The target is DNA-directed RNA polymerase subunit omega from Fusobacteriaceae.

Target sequence: MKKGITYDELLDKIPNKYVLATVAGKRCREIESGSESLVKGLKKDTNVQKTFREILSDKIGYDIQETTGE

Starting antibody Fv, numbered sequentially along each chain: VH: EVQLVESGGGLVQPGGSLRLSCAASGYTFTSYFMHWVRQAPGKGLEWVGMIDPYDDDTRFNPNFKDRFTISADTSKNTAYLQMNSLRAEDTAVYYCATSNVYTYYIDYWGQGTLVTVSS VL: DIQMTQSPSSLSASVGDRVTITCKSSQSLSYRGFGNNYLAWYQQKPGKAPKLLIYWVSRLQSGVPSRFSGSGSGTDFTLTISSLQPEDFATYYCQQHYNLRLTFGQGTKVEIK

All structures and binding effects here are computational predictions, not experimental measurements.

## Heavy-chain Y54R

Y54R was predicted to bind worse than the starting design. Tyr54, in CDR-H2, had rested against target Leu42. Arginine may suit that hydrophobic neighbor poorly, but the variant could not be placed reliably on the target.

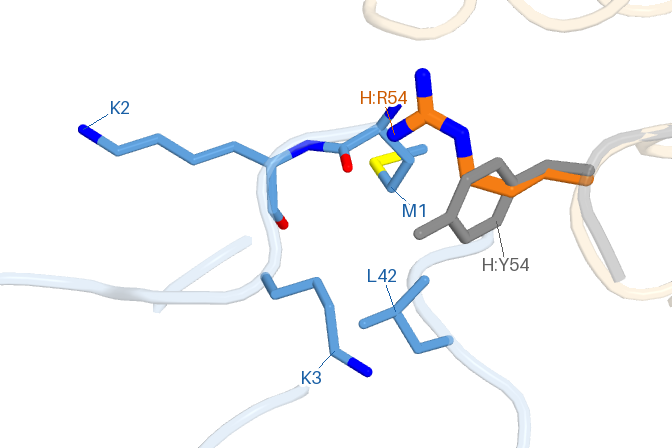
Heavy-chain Y54R overlaid on the earlier pose, with the old side chain gray, the new one orange, and target Met1, Lys2, Lys3 and Leu42 blue. Only one of the repeated predictions is pictured each time, with dashes for its possible hydrogen bonds; some don't hold up in repeat predictions, and the text doesn't count them.

## Light-chain F34N + L100E

Predicted affinity was lower with F34N + L100E. Phe34 in CDR-L1 had covered target Gly61, Tyr62, Asp63 and Glu66, while Leu100 in CDR-L3 lay against target Lys40. Both hydrophobic side chains became polar, and the resulting pose was too uncertain to apportion blame.

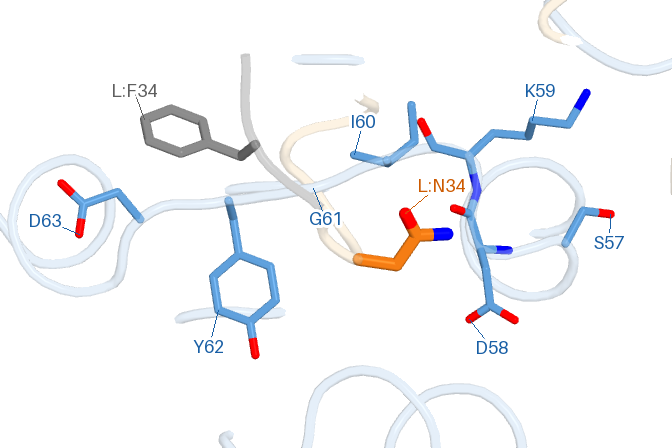
Light-chain F34N overlaid on the earlier pose, beside target Ser57 through Asp63.

## Light-chain Y31A

Y31A was predicted to be damaging. Tyr31 in CDR-L1 had touched target Arg27, Glu30 and Ile60 and hydrogen-bonded to Glu30. No dependable pose emerged, but alanine lacks both the ring and the hydroxyl for that job.

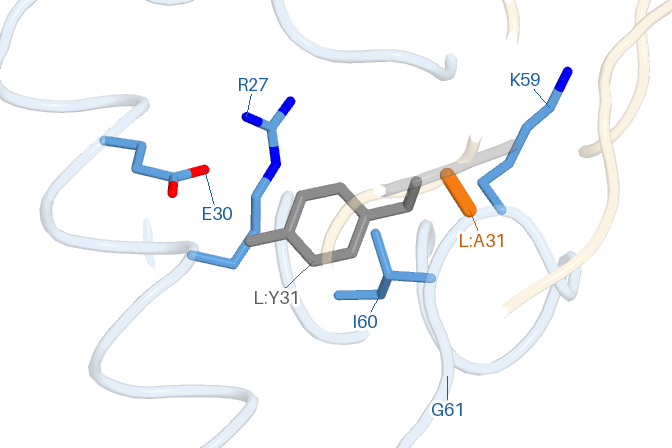
Light-chain Y31A near target Arg27, Glu30 and Ile60.

## Light-chain F34T

By the model, F34T was less likely to bind. Its placement was uncertain, though threonine probably offered too little surface to replace the ring over target Gly61 through Asp63. The starting design remained the running best.

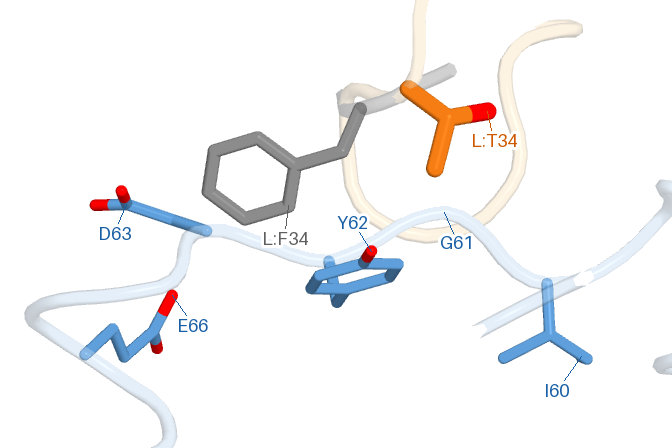
Light-chain F34T overlaid on the earlier pose, beside target Ile60 through Asp63 and Glu66.

## Heavy-chain Y104E

Y104E was predicted to bind better and became the running best. Tyr104 in CDR-H3 had contacted target Val39 and hydrogen-bonded to the backbone of Lys40. Glutamate instead formed a salt bridge with target Lys59, a plausible source of the gain.

Elsewhere, light-chain Arg32 paired with target Asp63, and heavy-chain Met50 met target Lys40. Light-chain Tyr31 traded target Arg27 and Glu30 for Gly61.

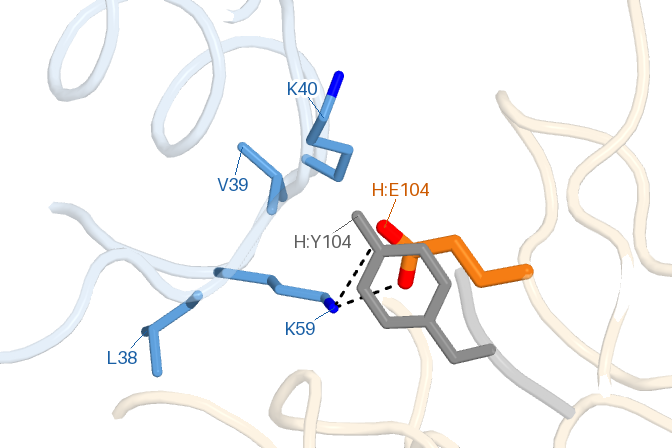
Heavy-chain Y104E with target Leu38, Val39, Lys40 and Lys59.

## Heavy-chain D57G + light-chain F34Q

D57G + F34Q had lower predicted affinity than the running best. Heavy-chain Asp57 in CDR-H2 had lain against target Lys40 and Lys43, so glycine removed a negative charge between lysines. Light-chain Phe34 had only grazed target Asp58 in that running best. Without a trustworthy new pose, either change could have been responsible.

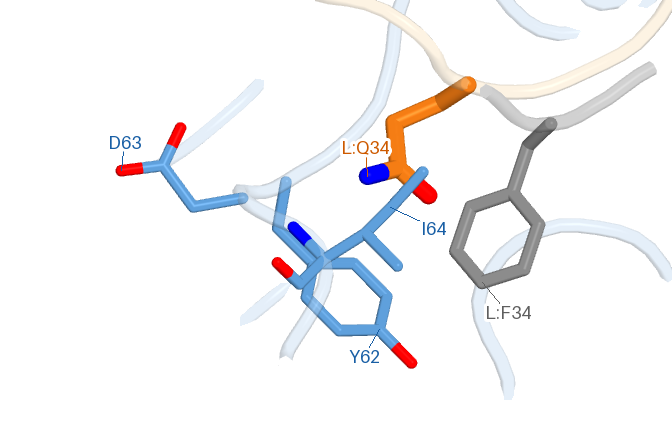
Light-chain F34Q overlaid on the earlier pose, near target Tyr62, Asp63 and Ile64.

## Light-chain Y38F + N99T

Y38F + N99T was predicted to be advantageous, and both changes were carried forward. Tyr38 in CDR-L1 had hydrogen-bonded to the backbone of target Ser57 and Asp58 and touched Lys59. Phenylalanine gave up those bonds but nestled against Asp58 and Lys59. In CDR-L3, Thr99 made only glancing contact with target Leu38, much like Asn99.

Light-chain Phe34 also gained contact with target Asp63, while light-chain Arg32 lost its bridge there and approached the like-charged target Lys26. Neither change could be credited alone.

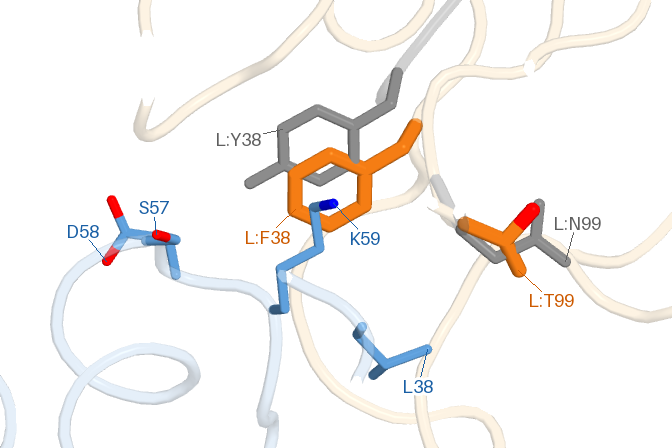
Light-chain Y38F + N99T with target Leu38, Ser57, Asp58 and Lys59.

## Light-chain Y98F

Predicted affinity rose with Y98F, making it the running best. This CDR-L3 ring still leaned on target Leu38 and Lys59, and its backbone still hydrogen-bonded to Lys59. Heavy-chain Met50 lost contact with target Lys40. The contacts did not explain the gain, although shedding an unpaired hydroxyl can make a ring easier to bury.

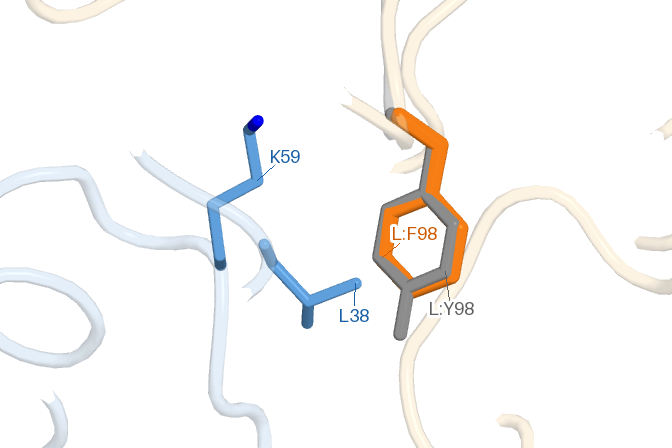
Light-chain Y98F beside target Leu38 and Lys59.

## Heavy-chain D56E

D56E was predicted to be tolerated, with binding about unchanged, and was not kept. Asp56 in CDR-H2 had only brushed target Lys43, and glutamate found no lasting partner. Target Met1 switched contact from heavy-chain Tyr102 to Tyr54. Keeping the charge at a peripheral position apparently mattered little.

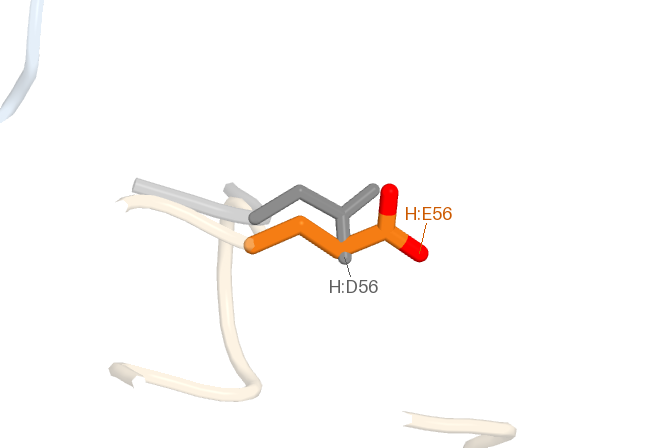
Heavy-chain D56E, with no target residue close enough to draw.

## Light-chain N36R

N36R was more likely to bind, by the model, and became the running best. Asn36 in CDR-L1 had scarcely reached target Asp58. The longer, positive arginine lay against it and formed a salt bridge, which probably explained the gain. Meanwhile, heavy-chain Tyr102 gained a hydrogen bond to the backbone of target Lys2, and heavy-chain Asp57 lost a salt bridge to target Lys40.

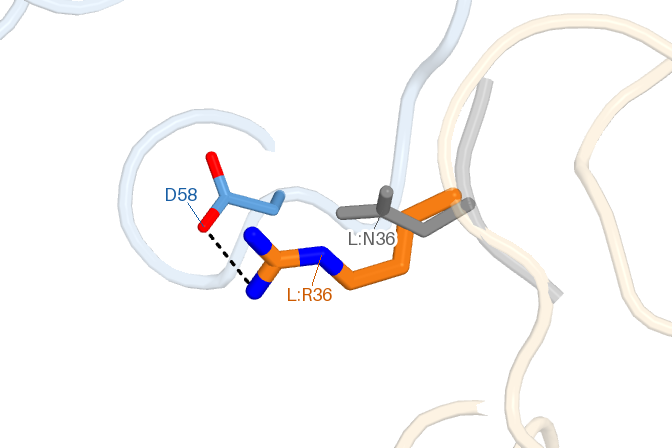
Light-chain N36R with target Asp58.

## Light-chain F34Q + G35S

F34Q + G35S was predicted to bind far worse. Phe34 had covered target Gly61, Tyr62 and Asp63. Glutamine shifted toward Ile60 and Gly61, hydrogen-bonding to the backbone of Asp58 and Ile60. Ser35 lost the faint contact Gly35 had made with target Gly61. The new bonds apparently could not offset losing the ring, the glycine's flexibility, or both.

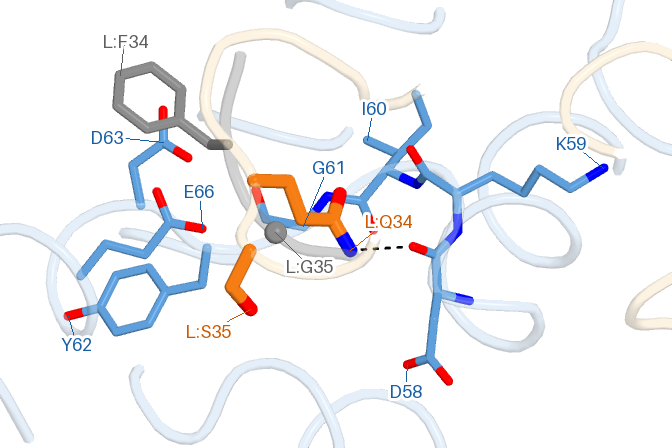
Light-chain F34Q + G35S with target Asp58 through Asp63 and Glu66.

## Light-chain Y31M

Predicted affinity fell sharply with Y31M. In the running best, Tyr31 was again touching target Arg27, Glu30 and Ile60, with its hydrogen bond to Glu30. Methionine kept Arg27 and Ile60, reached Leu38, and made backbone hydrogen bonds with Lys59 and Gly61, but lost Glu30. Light-chain Phe34 also left target Gly61, and heavy-chain Val101 left target Met1. Hydrophobic bulk alone seemed insufficient.

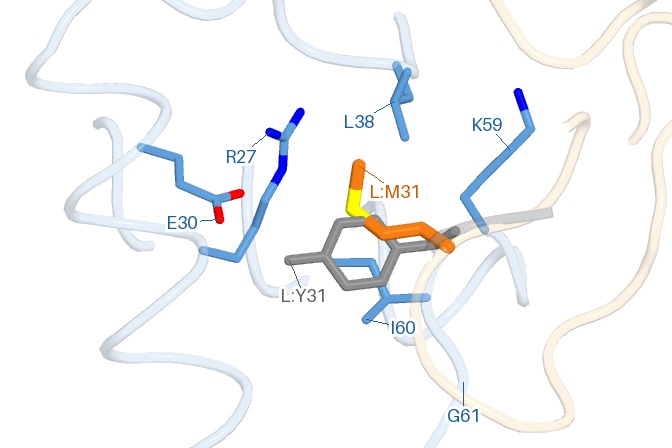
Light-chain Y31M with target Arg27, Glu30, Leu38 and Lys59 through Gly61.

## Light-chain Y31A, revisited

On the current running best, Y31A was predicted to be severely damaging. Alanine touched target Lys59 and Ile60 but lost the helical residues Arg27 and Glu30. Its loop neighbors shifted too: Phe34 exchanged target Asp63 for Asp58, Arg36 no longer lay against Asp58, and Arg32 gained a backbone hydrogen bond with target Tyr62. Tyrosine may therefore both grip the helix and position CDR-L1.

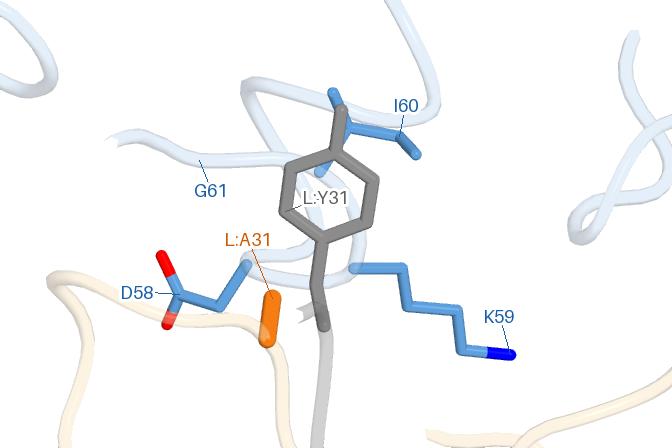
Light-chain Y31A with the old binder overlaid on the new pose, beside target Asp58 through Gly61.

## Light-chain F34Q

F34Q alone was predicted to bind worse. Glutamine kept target Tyr62 but lost Gly61 and Asp63, consistent with this loop preferring a broad ring. Heavy-chain Tyr102 also let go of target Met1 and Lys2. The drop was smaller than with F34Q + G35S, suggesting that serine had added harm.

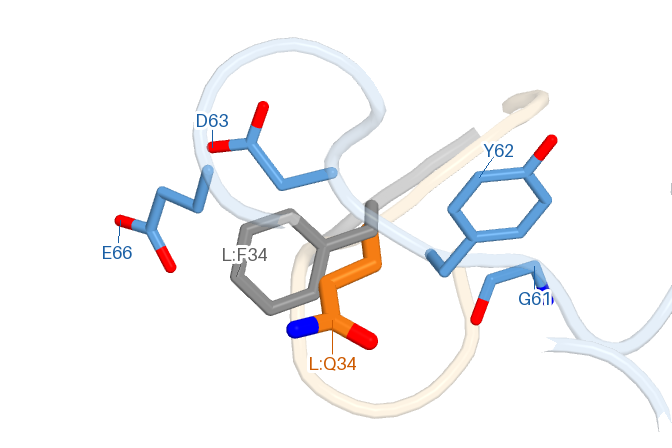
Light-chain F34Q with target Gly61, Tyr62, Asp63 and Glu66.

## Heavy-chain V101I

V101I left predicted affinity about the same and was not adopted. Val101 in CDR-H3 had touched target Met1, whereas isoleucine held no consistent contact. Heavy-chain Tyr102 also lost its bond to target Lys2. These contacts at the target's N-terminus seemed to contribute little.

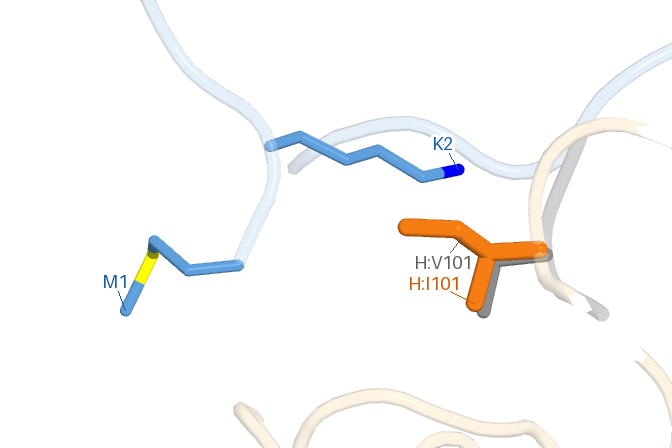
Heavy-chain V101I near target Met1 and Lys2.

## Heavy-chain D55I

By the model, D55I was far less likely to bind. Asp55 in CDR-H2 had formed a salt bridge with target Lys40, and both touched and hydrogen-bonded with Lys43. Isoleucine contacted only Leu42. Heavy-chain Asp52, Tyr54 and Val101 also lost close contact with target Lys40, Leu42 and Met1, respectively. The aspartate probably anchored this lysine-rich loop.

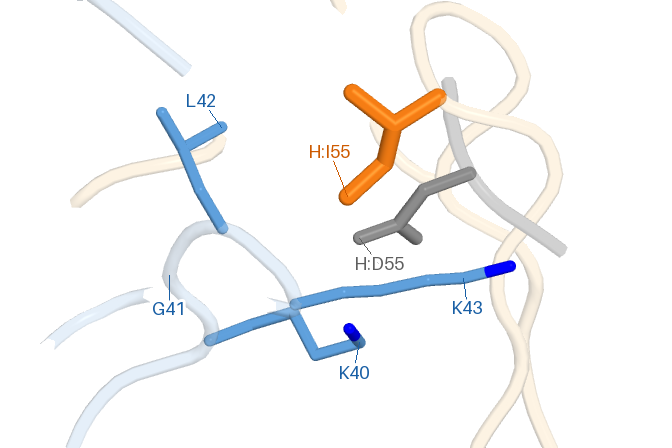
Heavy-chain D55I with target Lys40 through Lys43.

## The final design

The best design combined heavy-chain Y104E with light-chain N36R + Y38F + Y98F + N99T. It was predicted to bind far better than the start, with moderate confidence in the modelled interface.

Final sequence: VH: EVQLVESGGGLVQPGGSLRLSCAASGYTFTSYFMHWVRQAPGKGLEWVGMIDPYDDDTRFNPNFKDRFTISADTSKNTAYLQMNSLRAEDTAVYYCATSNVYTEYIDYWGQGTLVTVSS VL: DIQMTQSPSSLSASVGDRVTITCKSSQSLSYRGFGRNFLAWYQQKPGKAPKLLIYWVSRLQSGVPSRFSGSGSGTDFTLTISSLQPEDFATYYCQQHFTLRLTFGQGTKVEIK

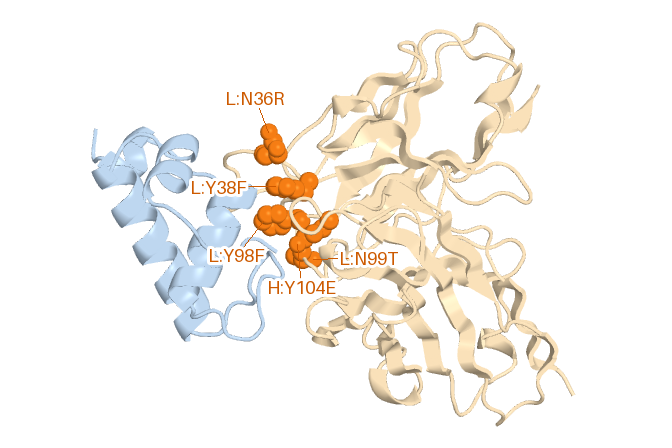
The final complex, with the target pale blue, the binder pale orange, and side chains that differ from the start as orange spheres.

The predictions favored matching the charges on the target's loops: heavy-chain Asp55 at target Lys40 and Lys43, heavy-chain Glu104 at target Lys59, and light-chain Arg36 at target Asp58.

They also favored aromatic rings. Light-chain Tyr31 spanned target Arg27, Glu30 and Ile60 while supplying a hydrogen bond, and light-chain Phe34 covered target Gly61 through Asp63. Around target Lys59, phenylalanine suited light-chain position 98 and apparently 38, though the latter was tested only alongside N99T.

Conservative changes at heavy-chain 56 and 101 made little predicted difference. The changes to avoid, by the model, were replacing light-chain Tyr31 with a nonaromatic residue, making light-chain Phe34 polar, putting arginine at heavy-chain 54, and trading heavy-chain Asp55 for a hydrophobic side chain.